Biochemist: How does a small helical binder cover a site that mixes greasy side chains with charged ones? The target is mitochondrial dimethyladenosine transferase 1 from Onchocercidae.

Target sequence: YVTFQVVEKVCRRIFNYRQKYVIKGVRSLYPKELAKDLADDLLERCRIDPTTTAICLGVEQFADVCYIYEEHCRKYPGVFLYEHSNQDRTLEELASLPNAIPPPNPFDKEFPSEGVKFSDAAALFHE

Starting binder: SELEREMEEYAERLKASLRRIVEEIIREQARKKGRGPSPEDLRDMRKDIKVTSKAAELIVKRAQ

In silico complex, binder last:
């Protein structure tokens, strides 16, 4: 599972720099203090050459980028809330906010979210 | 099943959202050039929509 907003953000950052090396779009997913290390880790784990142009990414490569970025959003609170277009808040400030990490998988029957129904979770992620 | 239906609905909503994102990017970049999208811009847009739509389907399929 990949959070709806994670897929949207990856799409927005990658295709904003479609004629550049993919590492440029990937680095823009992260605040500056994390960008070098986490962008390098993401591309290495996805087995994507950093100098591949973003326009040359395949379907599976795009999906794999989304999976690794979701993992980073869960490991590093605040990354999920980071927006490249709005850098007024520090990573520390973002990490202290509600929803600093992605919500739990709404389709996971083994660990249902108490107080959050399936339809409510889907509605929250729509916009 | 109900879960499968909800996941299919998630996939359709995600594909629609990614399409809008790609379209917005192409229009914004064409606007910065002082004109509407070129035939090449529209070709790039269709390619990007196809890749992202298939990726959305793959993401949902792997979660099932």
């Amino acid at each position: 599972y990949v959070t709806f907003q994670v897929v949207e953000k990856v799409c927005r950052r990658i295709f904003n720099y479609r004629q550049k090396y993919v590492i440029k779009g990937v680095r823009s997913l992260y605040p500056k203090e994390l960008a070098k290390d986490l962008a390098d880790d993401l591309l290495e784990r996805c087995r994507i050459d950093p100098t591949t142009t973003a326009i040359c990414l395949g379907v599976e490569q795009f999906a794999d980028v989304c999976y690794i970025y979701e993992e980073h959003c869960r490991k590093y609170p605040g990354v999920f809330l980071y927006e490249h277009s709005n850098q007024d808040r520090t990573l520390e400030e973002l990490a202290s906010l509600p929803n600093a990490i992605p919500p739990p998988n709404p389709f996971d029957k083994e660990f249902p979210s108490e107080g959050v129904k399936f339809s409510d979770a889907a509605a929250l992620f729509h916009e | 099943s109900e879960l499968e239906r909800e996941m299919e609905e998630y996939a359709e909503r995600l594909k629609a959202s990614l399409r809008r994102i790609v379209e917005e990017i192409i229009r914004e970049q064409a606007r910065k050039k002082g004109r509407g999208p070129s035939p090449e811009d529209l070709r790039d847009m269709r390619k990007d929509i196809k890749v992202t739509s298939k990726a959305a389907e793959l993401i949902v399929k792997r979660a099932q």

Structural biologist: Its two helices must bury nonpolar surface without stranding charges. All structures and binding outcomes here are computed, not measured.

Biochemist: Do binder mutations R13->T and K54->Y strengthen or weaken the complex?

Structural biologist: Neither, as predicted, so the start remains the running best. In helix 1, T13 keeps target F4 and adds F118; in helix 2, Y54 meets target V59 just as lysine does.

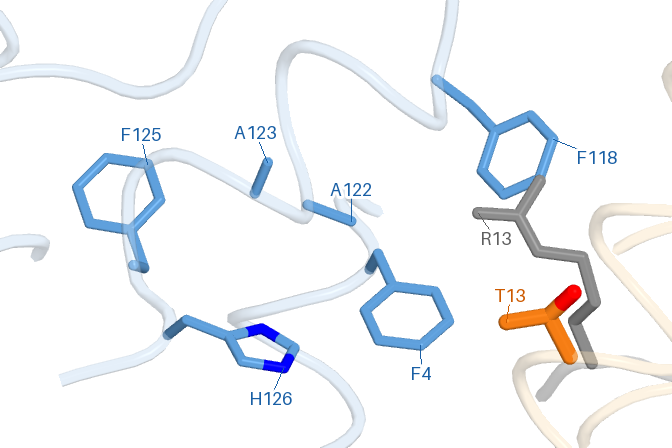
Binder R13->T near target F4 and F118, with the old side chain gray, the new orange and target residues blue. Dashes in these pictures mark polar contacts in a single prediction; the discussion ignores those that don't recur across predictions.

Biochemist: What's the verdict on E6->T with Y10->F?

Structural biologist: Favorable: stronger predicted binding, so both carry forward. In helix 1, T6 adds target F107 to its F118 contact. F10 gives up target Y1 and tyrosine's backbone hydrogen bonds but keeps F4 and F107. Less polar side chains may suit this aromatic patch, though neither mutation is isolated.

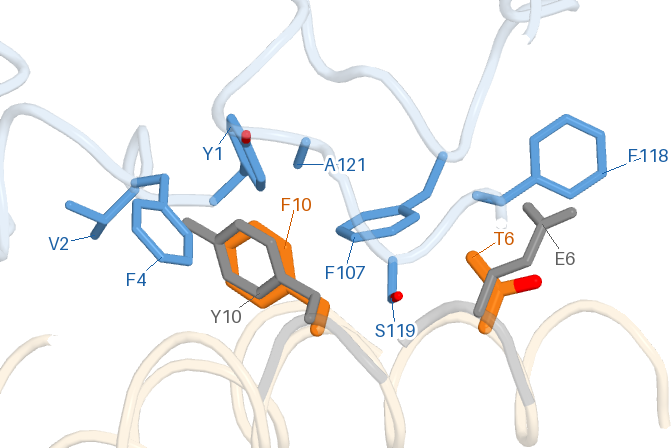
Binder Y10->F and E6->T near target F4, F107 and F118.

Biochemist: Would S17->K with I25->M mature affinity?

Structural biologist: No, predicted affinity erodes sharply. K17 trades serine's hydrogen bond to target E8 for a salt bridge, but nears target R12, where repulsion may offset it. M25 retains isoleucine's partners, target R12, F15 and N16.

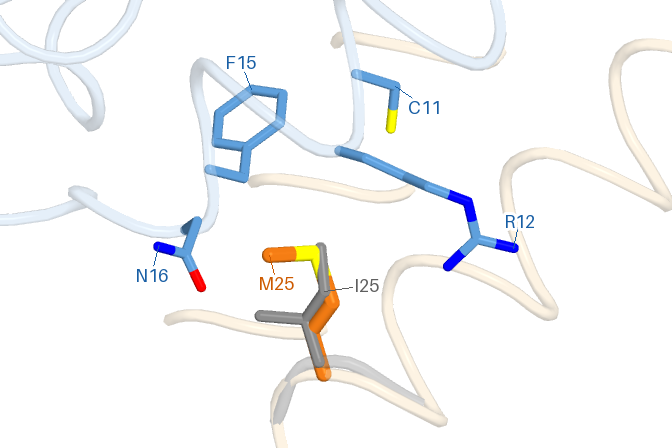
Binder I25->M near target R12, F15 and N16.

Biochemist: Rank F10->L with V51->I against the running best.

Structural biologist: The running best is predicted to bind more strongly. L10 only grazes target F4 and F107, and I51 loosens valine's hold on target V59. Leucine may lack the ring's broad packing face.

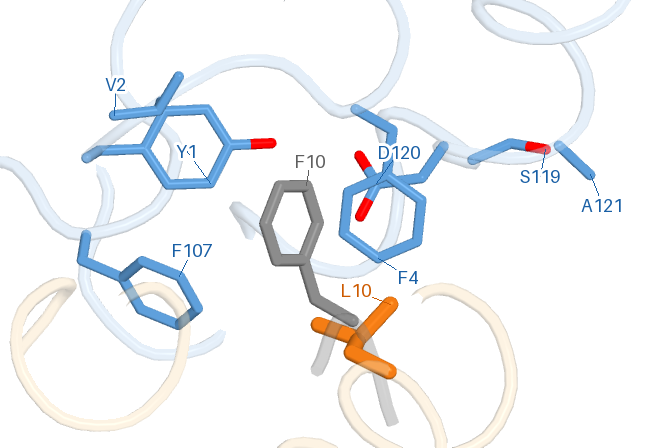
Binder F10->L near target F4 and F107.

Biochemist: Do E9->S and A55->I strengthen or weaken the complex?

Structural biologist: They weaken it in the model. Position 9 has no steady contact either way. I55 keeps target F62 and adds V59, but binder V51 and T52 lose those same partners, suggesting crowding in helix 2.

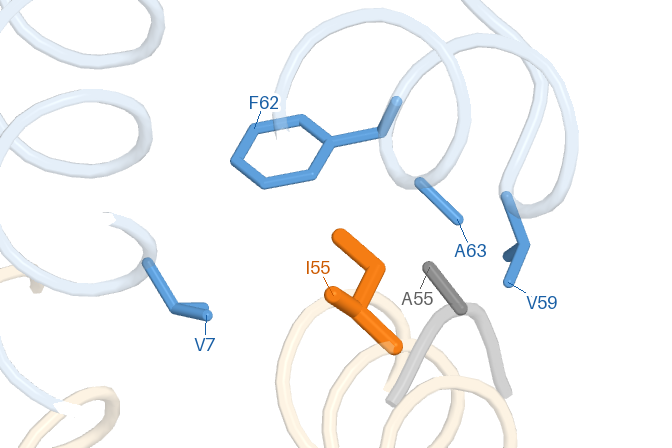
Binder A55->I near target V59 and F62.

Biochemist: What's the verdict on R13->Y with I21->L?

Structural biologist: Very unfavorable: far weaker predicted binding. The original R13 lies against target F4, and I21 against E8, C11 and R12. The variant has no reliable placement, so contacts cannot explain the loss.

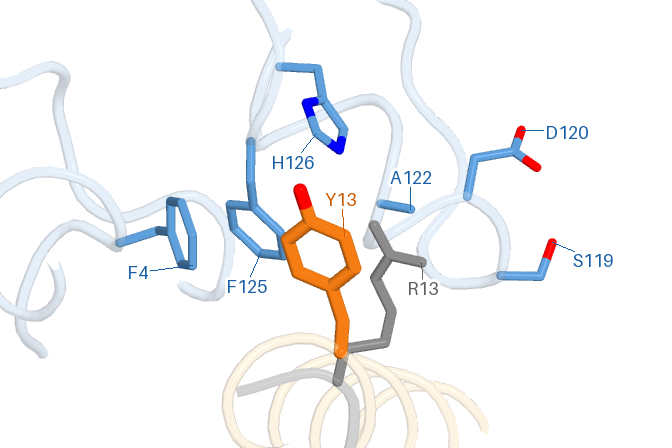
Binder R13->Y near target F4 and F125.

Biochemist: Are F10->V and I25->F affinity-maturing?

Structural biologist: No, computed affinity falls steeply, and the binding geometry is uncertain. Valine may be too short for target F4 and F107, or phenylalanine too bulky beside target R12, F15 and N16.

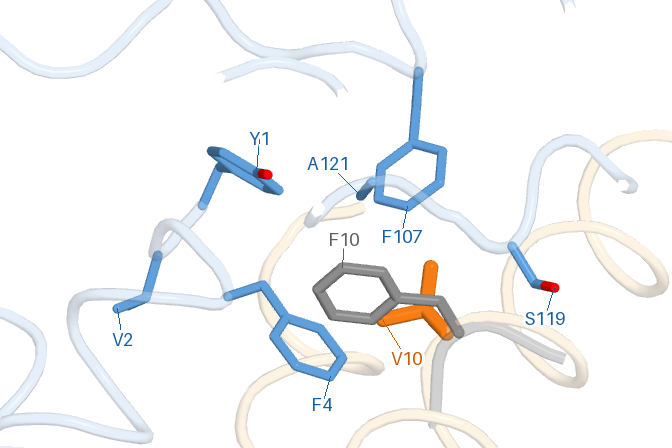
Binder F10->V, overlaid on the earlier pose, near target F4 and F107.

Biochemist: Which binds more strongly, M7->E with Q29->V or the running best?

Structural biologist: The running best, by a wide predicted margin; the variant cannot be placed reliably. Glutamate puts charge where M7 meets target F107, and valine cannot make Q29's hydrogen bond to the target N16 backbone. Either could matter.

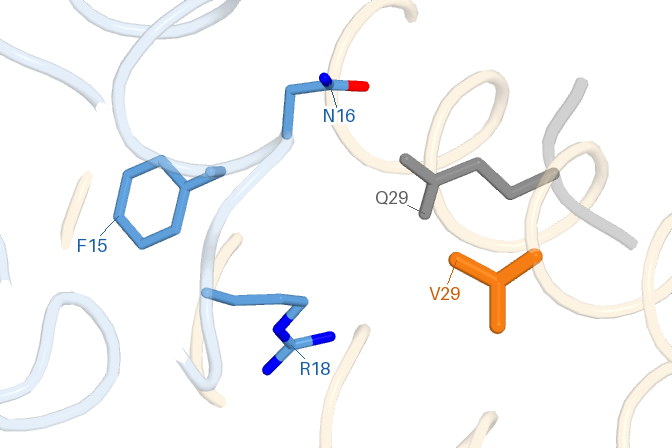
Binder Q29->V near target N16 and R18.

Biochemist: Do L18->M and D44->S strengthen or weaken the complex?

Structural biologist: They are predicted to weaken it. M18 keeps target V7 and C11 while exchanging E8 for F62. S44 reduces a salt bridge with target R18 to a hydrogen bond, plausibly a poorer match for that charge.

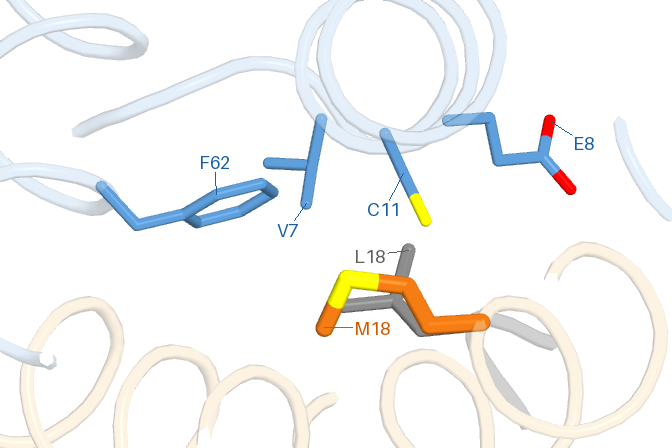
Binder L18->M near target V7, E8, C11 and F62.

Biochemist: What's the verdict on F10->Y with R13->K?

Structural biologist: Unfavorable: weaker predicted binding. Y10 keeps target F4 and F107, adds F125 and hydrogen-bonds to the V2 backbone, while K13 keeps target F4. These contacts don't explain the decline.

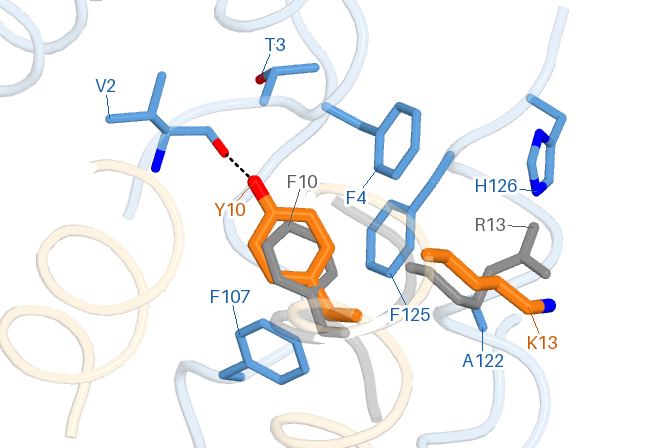
Binder F10->Y and R13->K near target V2, F4, F107 and F125.

Biochemist: Would Q29->F with D48->N mature affinity?

Structural biologist: No, predicted affinity drops heavily, with no trustworthy pose. Phenylalanine cannot hydrogen-bond to target N16, and asparagine lacks the charge that pairs with target R18. Their separate effects are unknown.

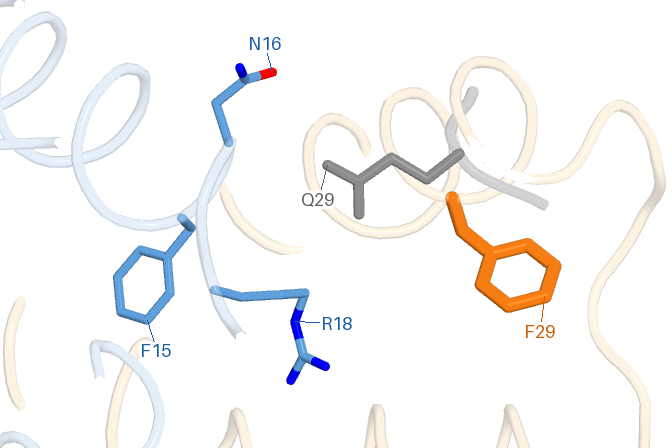
Binder Q29->F, overlaid on the earlier pose, near target N16 and R18.

Biochemist: Rank F10->T with M45->V against the running best.

Structural biologist: The running best appears far stronger in the model. T10 loses target F4 and F107, and binder L3 and T6 also leave F107. Position 45 has no steady contact before or after, so the missing ring is the likelier cause.

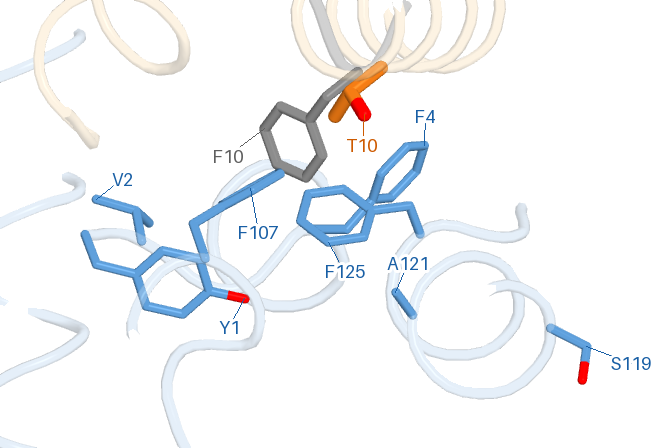
Binder F10->T near target F4 and F107.

Biochemist: Do T6->E and D48->L strengthen or weaken the complex?

Structural biologist: They strengthen it, by prediction, giving a new running best. The restored E6 only brushes target F107 and K117. L48 surrenders the salt bridge to target R18, keeps F15 and adds I55, while binder D41 and Q29 pick up R18. Leucine probably suits those greasy neighbors, though this step doesn't isolate it.

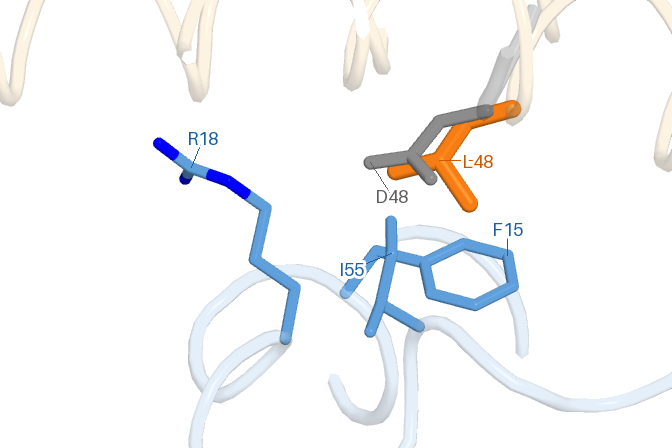
Binder D48->L near target F15, R18 and I55.

Biochemist: What's the verdict on R13->K with V51->L?

Structural biologist: Indifferent: no real predicted change, so neither is kept. K13 still meets target F4. L51 adds target F15 and G58 to V59, but binder T52 loses target F15 and F62, perhaps an even trade.

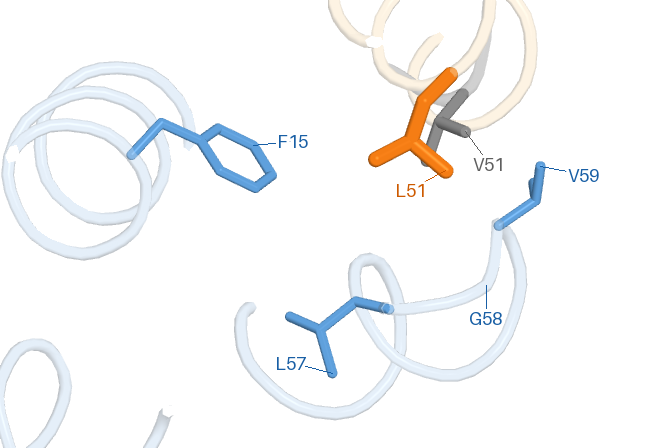
Binder V51->L near target F15, G58 and V59.

Biochemist: Are F10->Y and R13->K affinity-maturing on this running best?

Structural biologist: No, predicted affinity stays flat, and neither is kept. Y10 holds target F4 and F107, exchanging F118 for Y1 and a hydrogen bond to the V2 backbone; K13 stays on target F4. The pair's earlier penalty seems to depend on the surrounding sequence.

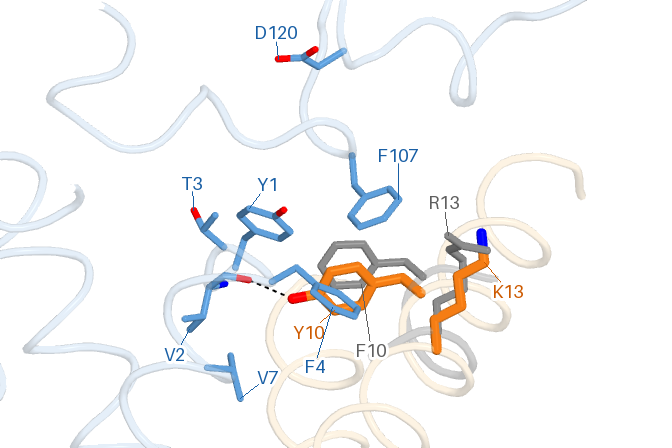
Binder F10->Y and R13->K near target Y1, V2, F4 and F107.

Biochemist: Rank L18->F with R62->F against the running best.

Structural biologist: The running best is predicted to bind far more strongly. Like methionine, F18 exchanges target E8 for F62. The ring at binder position 62 forfeits arginine's salt bridge to target D64 and only skims target Y1 and Y67. Either mutation could be responsible.

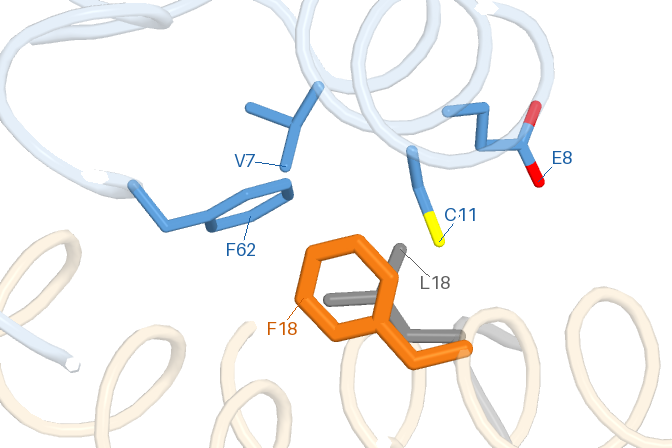
Binder L18->F near target V7, E8, C11 and F62.

Biochemist: Which design is best overall?

Structural biologist: The one from step 13, which differs from the start by Y10->F and D48->L. It is predicted to bind far better, with a confidently modelled interface.

Final binder: SELEREMEEFAERLKASLRRIVEEIIREQARKKGRGPSPEDLRDMRKLIKVTSKAAELIVKRAQ

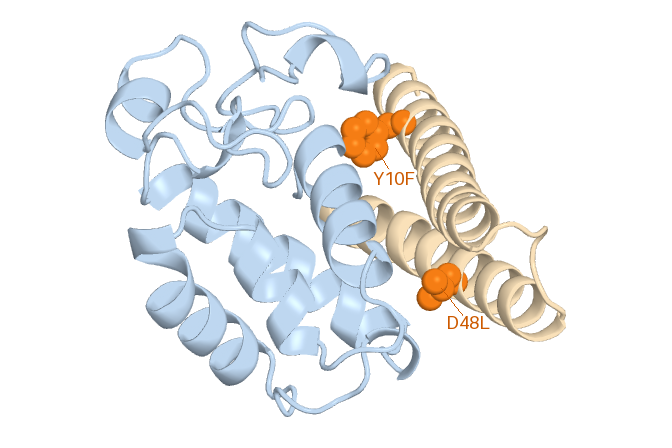
The final complex, with the target pale blue, the binder pale orange and side chains differing from the start as orange spheres.

Biochemist: What does this target want from a binder?

Structural biologist: The predictions favor an aromatic ring at binder position 10 against target F4 and F107, with phenylalanine matching or beating tyrosine. They favor aliphatic packing from binder L14, L18, I21 and I25 along target F4 through N16, from M7 on target F107, and from L48 on target F15 and I55. Binder A55 seems best left small, and I59 covers target V7 and C66.

The favored designs also give polar groups partners: binder S17 for target E8, Q29 for target N16, D41 and D44 for target R18, and R62 for target D64. The predictions discourage shrinking position 10, removing polarity at 29 or 62, and placing positive charge near target R12. Because mutations come in pairs, each preference remains an inference.